Nanobody mutations against the ribonuclease VapC

The target, bacterial ribonuclease VapC: MLLPDINVWIALAFDSHLHHAAALKWFQTSNDLPLYFCRLTQQGFLRIATNPKAVGADAVTLNNAWSLYDQMLGDDRIVYKDEPKGIEPVWRRLTVDYKFSNKVWSDAYLAAFAIQGSLRLVSFDKGFAKFPDLQSQILS

The starting nanobody, numbered sequentially like the target: EVQLVESGGGLVQAGGSLRLFCAASGFDIRVYSMAWLRQAPGKRREWVALITVVGLTKYADSVKDRFTISRDNAKNTVSLQMNSLKPEDTAIYFCARVFRKEVDLWGQGTQVTVSS

Computed backbone of the complex, before any changes:
């Protein structure tokens, strides 16, 4: 059971993305099902898909971002998962040694979601390998 | 108004090639899965090729390695390259928009006839 990061979903959905070929190959060869969206990755996906600074000329309207999301969930391997119970103690533990970081909040949340849900996190960001107790697969 | 319009059908000899085009209007093909289906005389409509919203392609076994589905997001078109055509490929070919393995928008179809 896998929890792909926002960057994996974006790389998969946009064929102009630098990592599209790697994301598509991973998607075609992955045997660990389901592939979960959660609220944080759903929100992040919609936000990035509509941002020209992130996806360039391929950025879509808000309505088309919903269509894109719905179409992705049309694949039986892609499923939405609600937040697991008891995530906050894990999330607090993952952030306890950070002093100043606006970025760590969402990364640590996603790590806590994966730990508490017994999921493997999938990302292009090597920074996820540093979270204790997190099973991760880093794509390249 | 949303619609799909196929073109490029015609008569071709066995072993030949043909390229079908599907022009979409009223929506952006970039954010939808798209397919080609076909219906031979006296037979049920069957799936030929699918291109998912993430670019994954799937083909019926009878056309695998001979047909290639692709899309051109800039032109808002889907195409089907058909090589090594056989008389059994004779059918009306339909462009389709797909969600959850179901068609939610059909084209009117284009006739392909392969003579022996």

All structures here are computer models, and their binding effects are predicted rather than measured.

What do Y32→F and S33→N do in the nanobody's CDR1? Y32 rests against the target's Q71, and S33 hydrogen-bonds to Q71 through both backbone and side chain.

Result: The pair is predicted to strengthen binding and becomes the baseline. F32 keeps the ring contact, while N33 keeps the hydrogen bonds and also packs against Q71. This closer fit may outweigh the loss of V53 and V54 contacts with the target's M72.

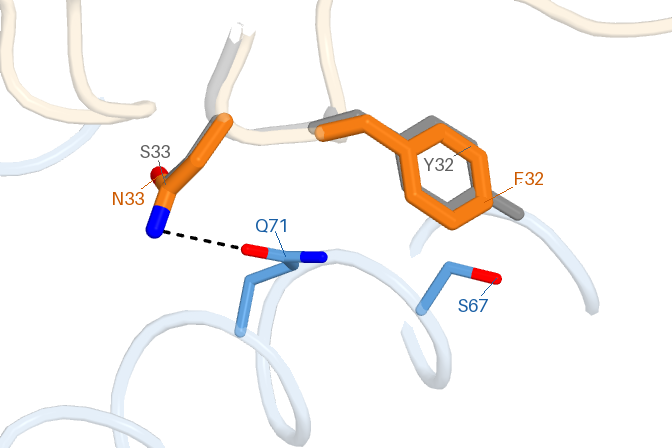
Y32→F and S33→N near target S67 and Q71, with old side chains gray, new ones orange and target residues blue. The close-ups each come from a single predicted structure, whose polar contacts are dashed; the text follows the consensus of the predictions, so the two can differ.

What happens with F32→Y and, in CDR3, F99→Y? Both phenylalanines touch target Q71, and F99 also meets D70.

Result: The mutant is predicted to bind much worse. Y32 only grazes the target, Y99 keeps just D70, and N33 loses its hydrogen bonds to Q71. The added hydroxyls may unsettle the fit around that glutamine.

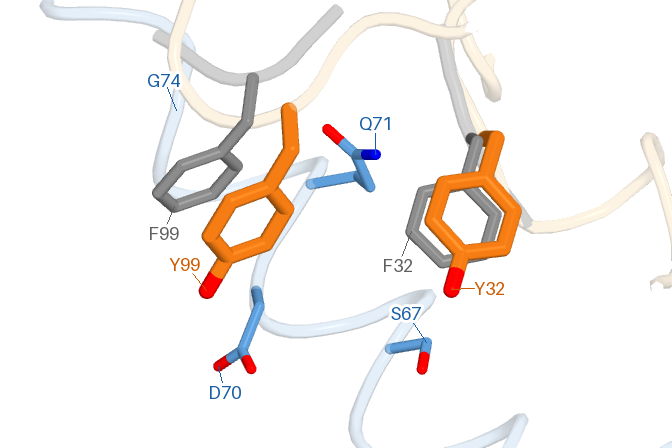
F32→Y and F99→Y beside target D70, Q71 and G74.

How about F32→V with L56→I in CDR2? F32 lies against target Q71, and L56 against target L24, F27 and Q28.

Result: These mutations are predicted to be strongly deleterious. I56 keeps the same partners, but V32 hardly reaches Q71, and N33 loses its backbone bond there. The missing ring is the likelier cause.

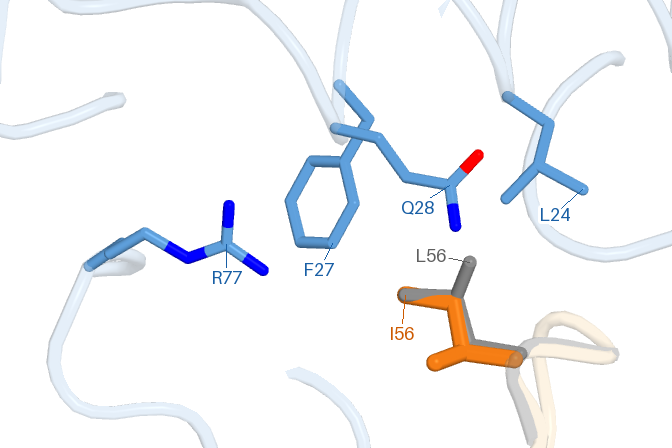
L56→I with target L24, F27 and Q28.

What follows from R30→Y, V31→Y, V54→Y and R100→Q? On the target, R30 bonds to the D58 backbone and touches V60, V31 meets N64, S67 and L68, V54 meets L12, and R100 meets G74.

Result: Binding is predicted to weaken sharply. No reliable bound arrangement emerges, so contacts cannot explain the loss, though tyrosines may crowd the spaces the valines filled.

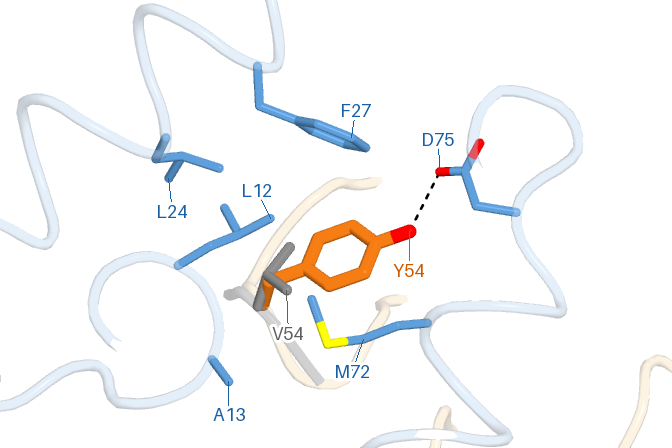
V54→Y among target L12, F27 and M72.

What about F32→H, N33→Y, V54→I and L56→N? F32 and N33 hold target Q71, V54 touches target L12, and L56 covers target L24, F27 and Q28.

Result: The set is predicted to be very damaging. I54 adds target F27 and M72, but N56 trades its packing for a hydrogen bond to Q28. H32 scarcely meets Q71, Y33 bonds to its backbone instead, and the nanobody's V98 loses its bond to it. Disruption around Q71 probably outweighs the gains.

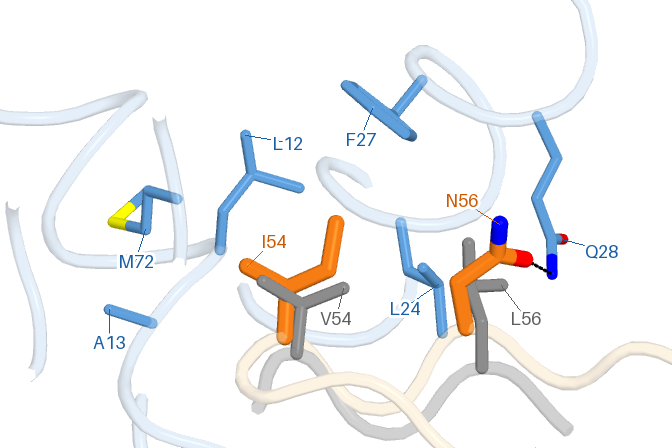
V54→I and L56→N near target L12, L24, F27 and Q28.

How do F32→L and V53→P fare? Both original residues touch target Q71, and V53 also contacts L68.

Result: They are predicted to impair binding severely, and the model finds no dependable placement. Losing the ring or constraining CDR2 with proline could each be responsible.

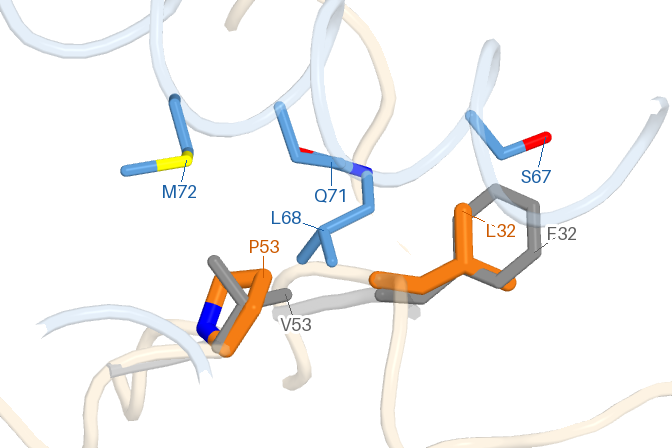
F32→L and V53→P beside target L68 and Q71.

What comes of D28→L, N33→H, F99→W and R100→S? D28 brushes target N64, N33 bonds to target Q71, F99 lies on D70 and Q71, and R100 on G74.

Result: Much weaker binding is predicted. W99 extends to target S67, but H33 touches Q71 without hydrogen bonding, S100 leaves G74, and L28 remains peripheral. Extra aromatic surface seems a poor substitute for the lost bonds.

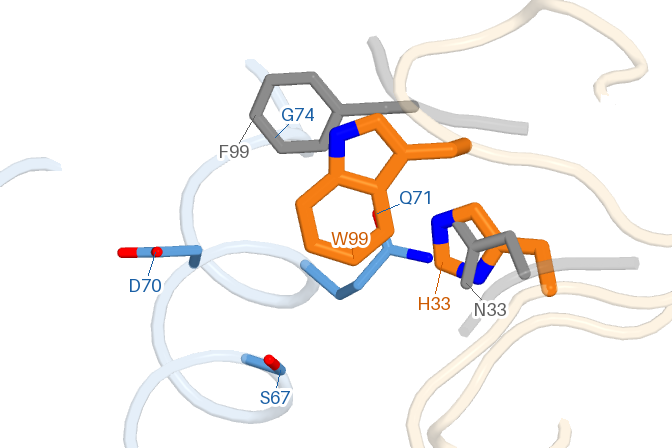
N33→H and F99→W with target S67, D70 and Q71.

What is the effect of D28→P and N33→P? D28 makes glancing contact with target N64, while N33 hydrogen-bonds to target Q71.

Result: This mutant is predicted to bind far worse. Both prolines touch those same partners, but the bonds from position 33 and V98 to Q71 vanish, as does F99's packing. Proline has neither a backbone NH nor a polar side chain, which plausibly matters at 33.

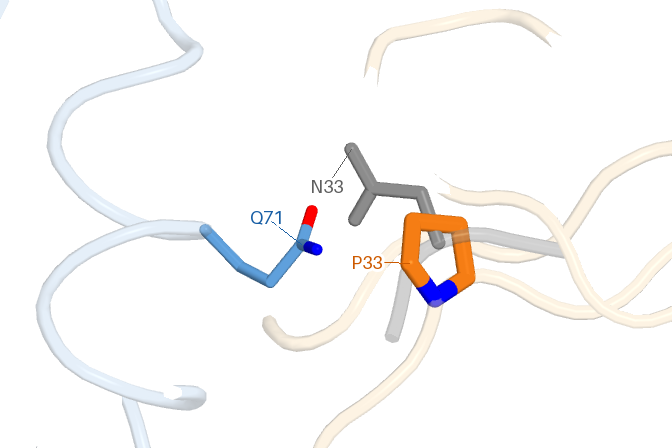
N33→P next to target Q71.

What do V31→Y, V54→F, R100→S and K101→N do? V31 sits against target N64, S67 and L68, V54 against L12, and R100 against G74, while K101 skims D76.

Result: The combination is predicted to be highly deleterious. Its position on the target is uncertain, leaving the cause open, although rings again replace both valines.

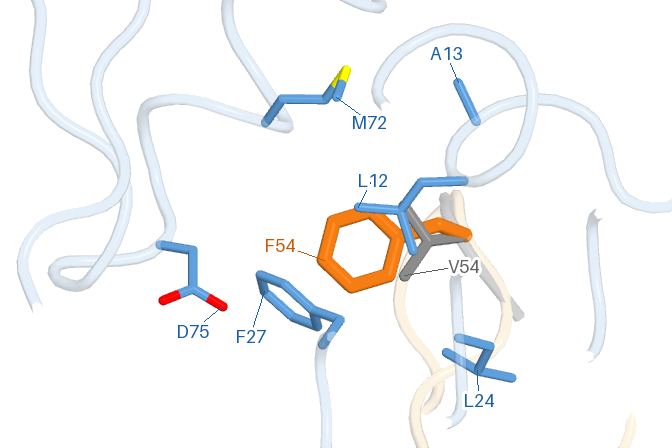
V54→F among target L12, F27 and M72.

What about F32→V, V54→I, R100→G and K101→R? These nanobody residues touch target Q71, L12, G74 and, faintly, D76, respectively.

Result: A large drop in binding is predicted. I54 adds target L24, F27 and M72, but V32 and G100 only graze Q71, and R101 has no stable partner. N33 loses its backbone bond, as in the earlier V32 mutant, again suggesting that the ring supports it.

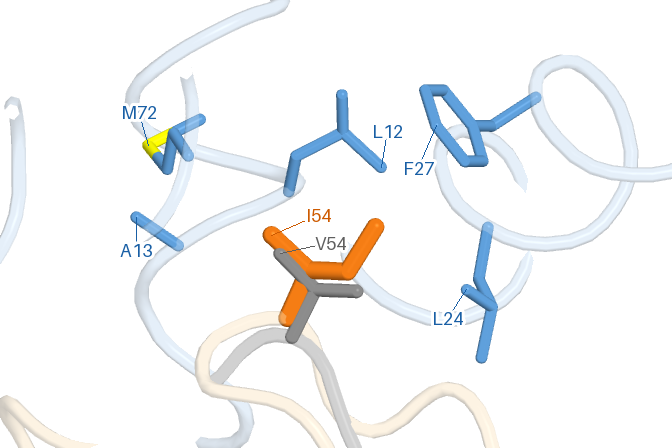
V54→I with target L12, L24, F27 and M72.

How does the nanobody respond to R30→D, V31→N, F99→Y and K101→H? R30 contacts target D58 and V60, V31 meets N64, S67 and L68, F99 meets D70 and Q71, and K101 brushes D76.

Result: It is predicted to bind far worse, with no trustworthy model of the complex. Repulsion between D30 and target D58 is one untested possibility.

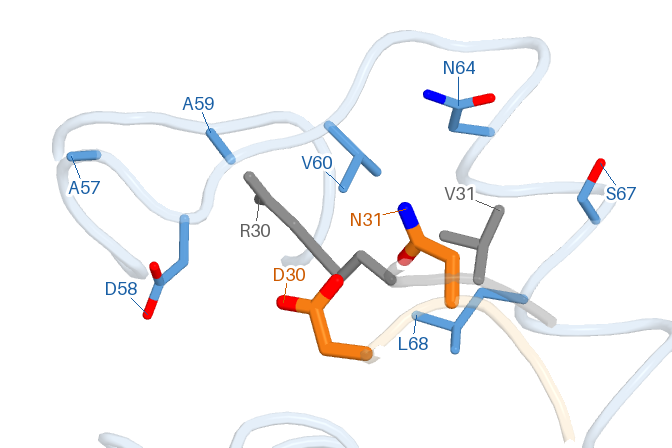
R30→D and V31→N near target D58, V60, N64 and L68.

What do I29→V in CDR1 and G55→S in CDR2 change? Neither original residue has a lasting contact with the target.

Result: The pair is predicted to be beneficial and becomes the baseline. V29 stays off the target, while S55 touches and hydrogen-bonds to target D15, although L56 loses target F27. A small hydroxyl suits a carboxylate, making serine the likelier contributor, though it is not tested alone.

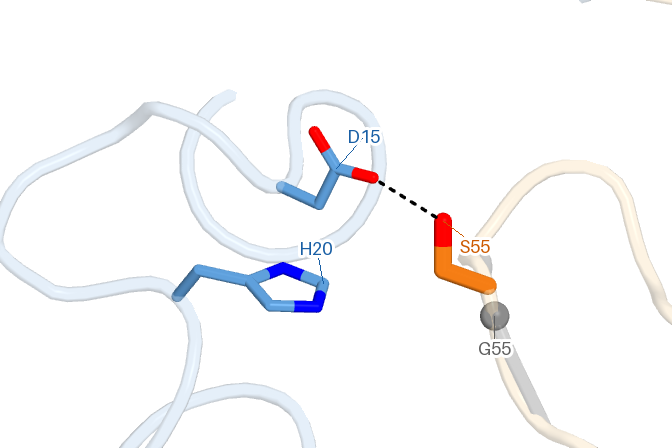
G55→S beside target D15 and H20.

What happens with D28→R, R30→Y, V31→I and L56→F? D28 now bonds to target N64 and R30 to the target's A13 backbone. V31 touches target N64, S67 and L68, and L56 touches L24 and Q28.

Result: The mutations are predicted to impair binding greatly. Y30 finds target D58 and V60, and F56 meets F27 and Q28, but R28 loses contact and I31 keeps only N64. F32 leaves Q71 and N33 loses its backbone bond, suggesting that added bulk displaces CDR1.

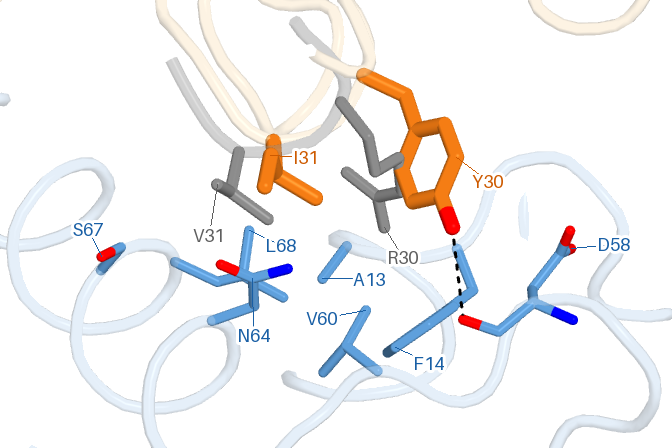
R30→Y and V31→I near target A13, D58, N64 and L68.

What about D28→P with V98→T? D28 hydrogen-bonds to target N64, and the V98 backbone bonds to target Q71.

Result: The change is predicted to be about neutral, and the baseline stays. P28 packs against N64, and T98 keeps the backbone bond. Proline appears tolerated at 28, which points to N33→P as the problem in the double-proline mutant.

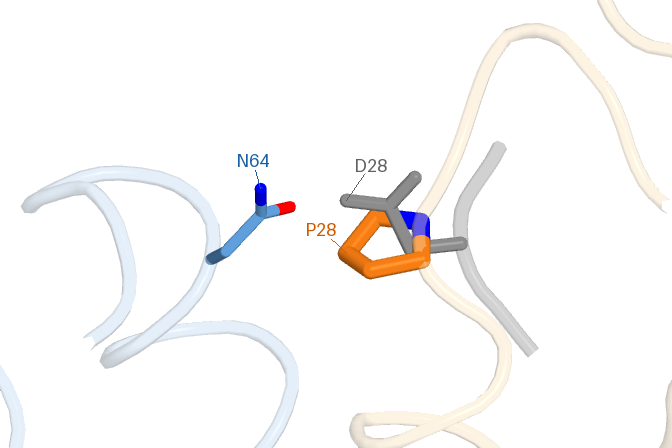
D28→P next to target N64.

What do V54→I, T57→I, K58→Y and V98→T do together? V54 contacts target L12 and M72, T57 and K58 have no steady partners, and V98 bonds to target Q71.

Result: They are predicted to improve binding and are carried forward. I54 adds target L24 and F27, L56 regains F27, and T98 keeps its bond. I57 stays off the target, and Y58 only brushes target R77. Fuller hydrophobic packing is a plausible reason, but V54→I is never isolated, and it did not rescue earlier mutants that disturbed the Q71 contacts.

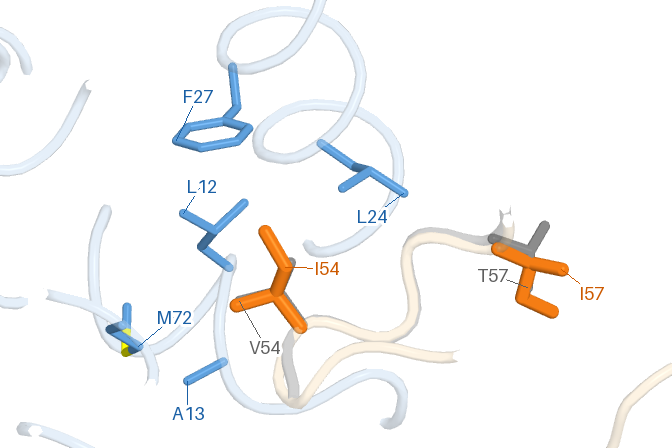
V54→I and T57→I with target L12, L24, F27 and M72.

This last mutant is the best overall and is predicted to bind far better than the start. It carries I29→V, Y32→F, S33→N, V54→I, G55→S, T57→I, K58→Y and V98→T.

Its sequence: EVQLVESGGGLVQAGGSLRLFCAASGFDVRVFNMAWLRQAPGKRREWVALITVISLIYYADSVKDRFTISRDNAKNTVSLQMNSLKPEDTAIYFCARTFRKEVDLWGQGTQVTVSS

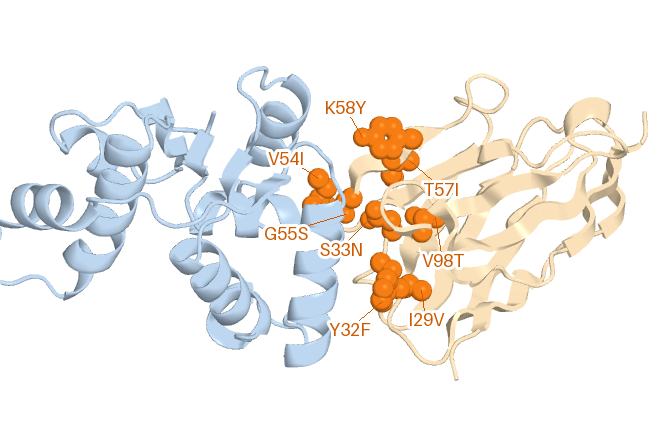
The final complex, with the target pale blue, the nanobody pale orange and the changed side chains as orange spheres.

The predictions favor a nanobody that surrounds the target's Q71, with phenylalanines at 32 and 99, asparagine at 33, valine at 53 and backbone hydrogen bonds from 33 and 98. They favor compact valine at 31 against target L68, aliphatic I54 and L56 on the hydrophobic patch around target L24 and F27, and a small hydroxyl at 55 facing target D15. Arginines at 30 and 100 remain at the edges.

The predictions disfavor replacing F32 or N33, placing rings at 31 or 54, and trading the Q71 hydrogen bonds for contacts elsewhere. Because every mutant combines mutations, these individual preferences remain inferences.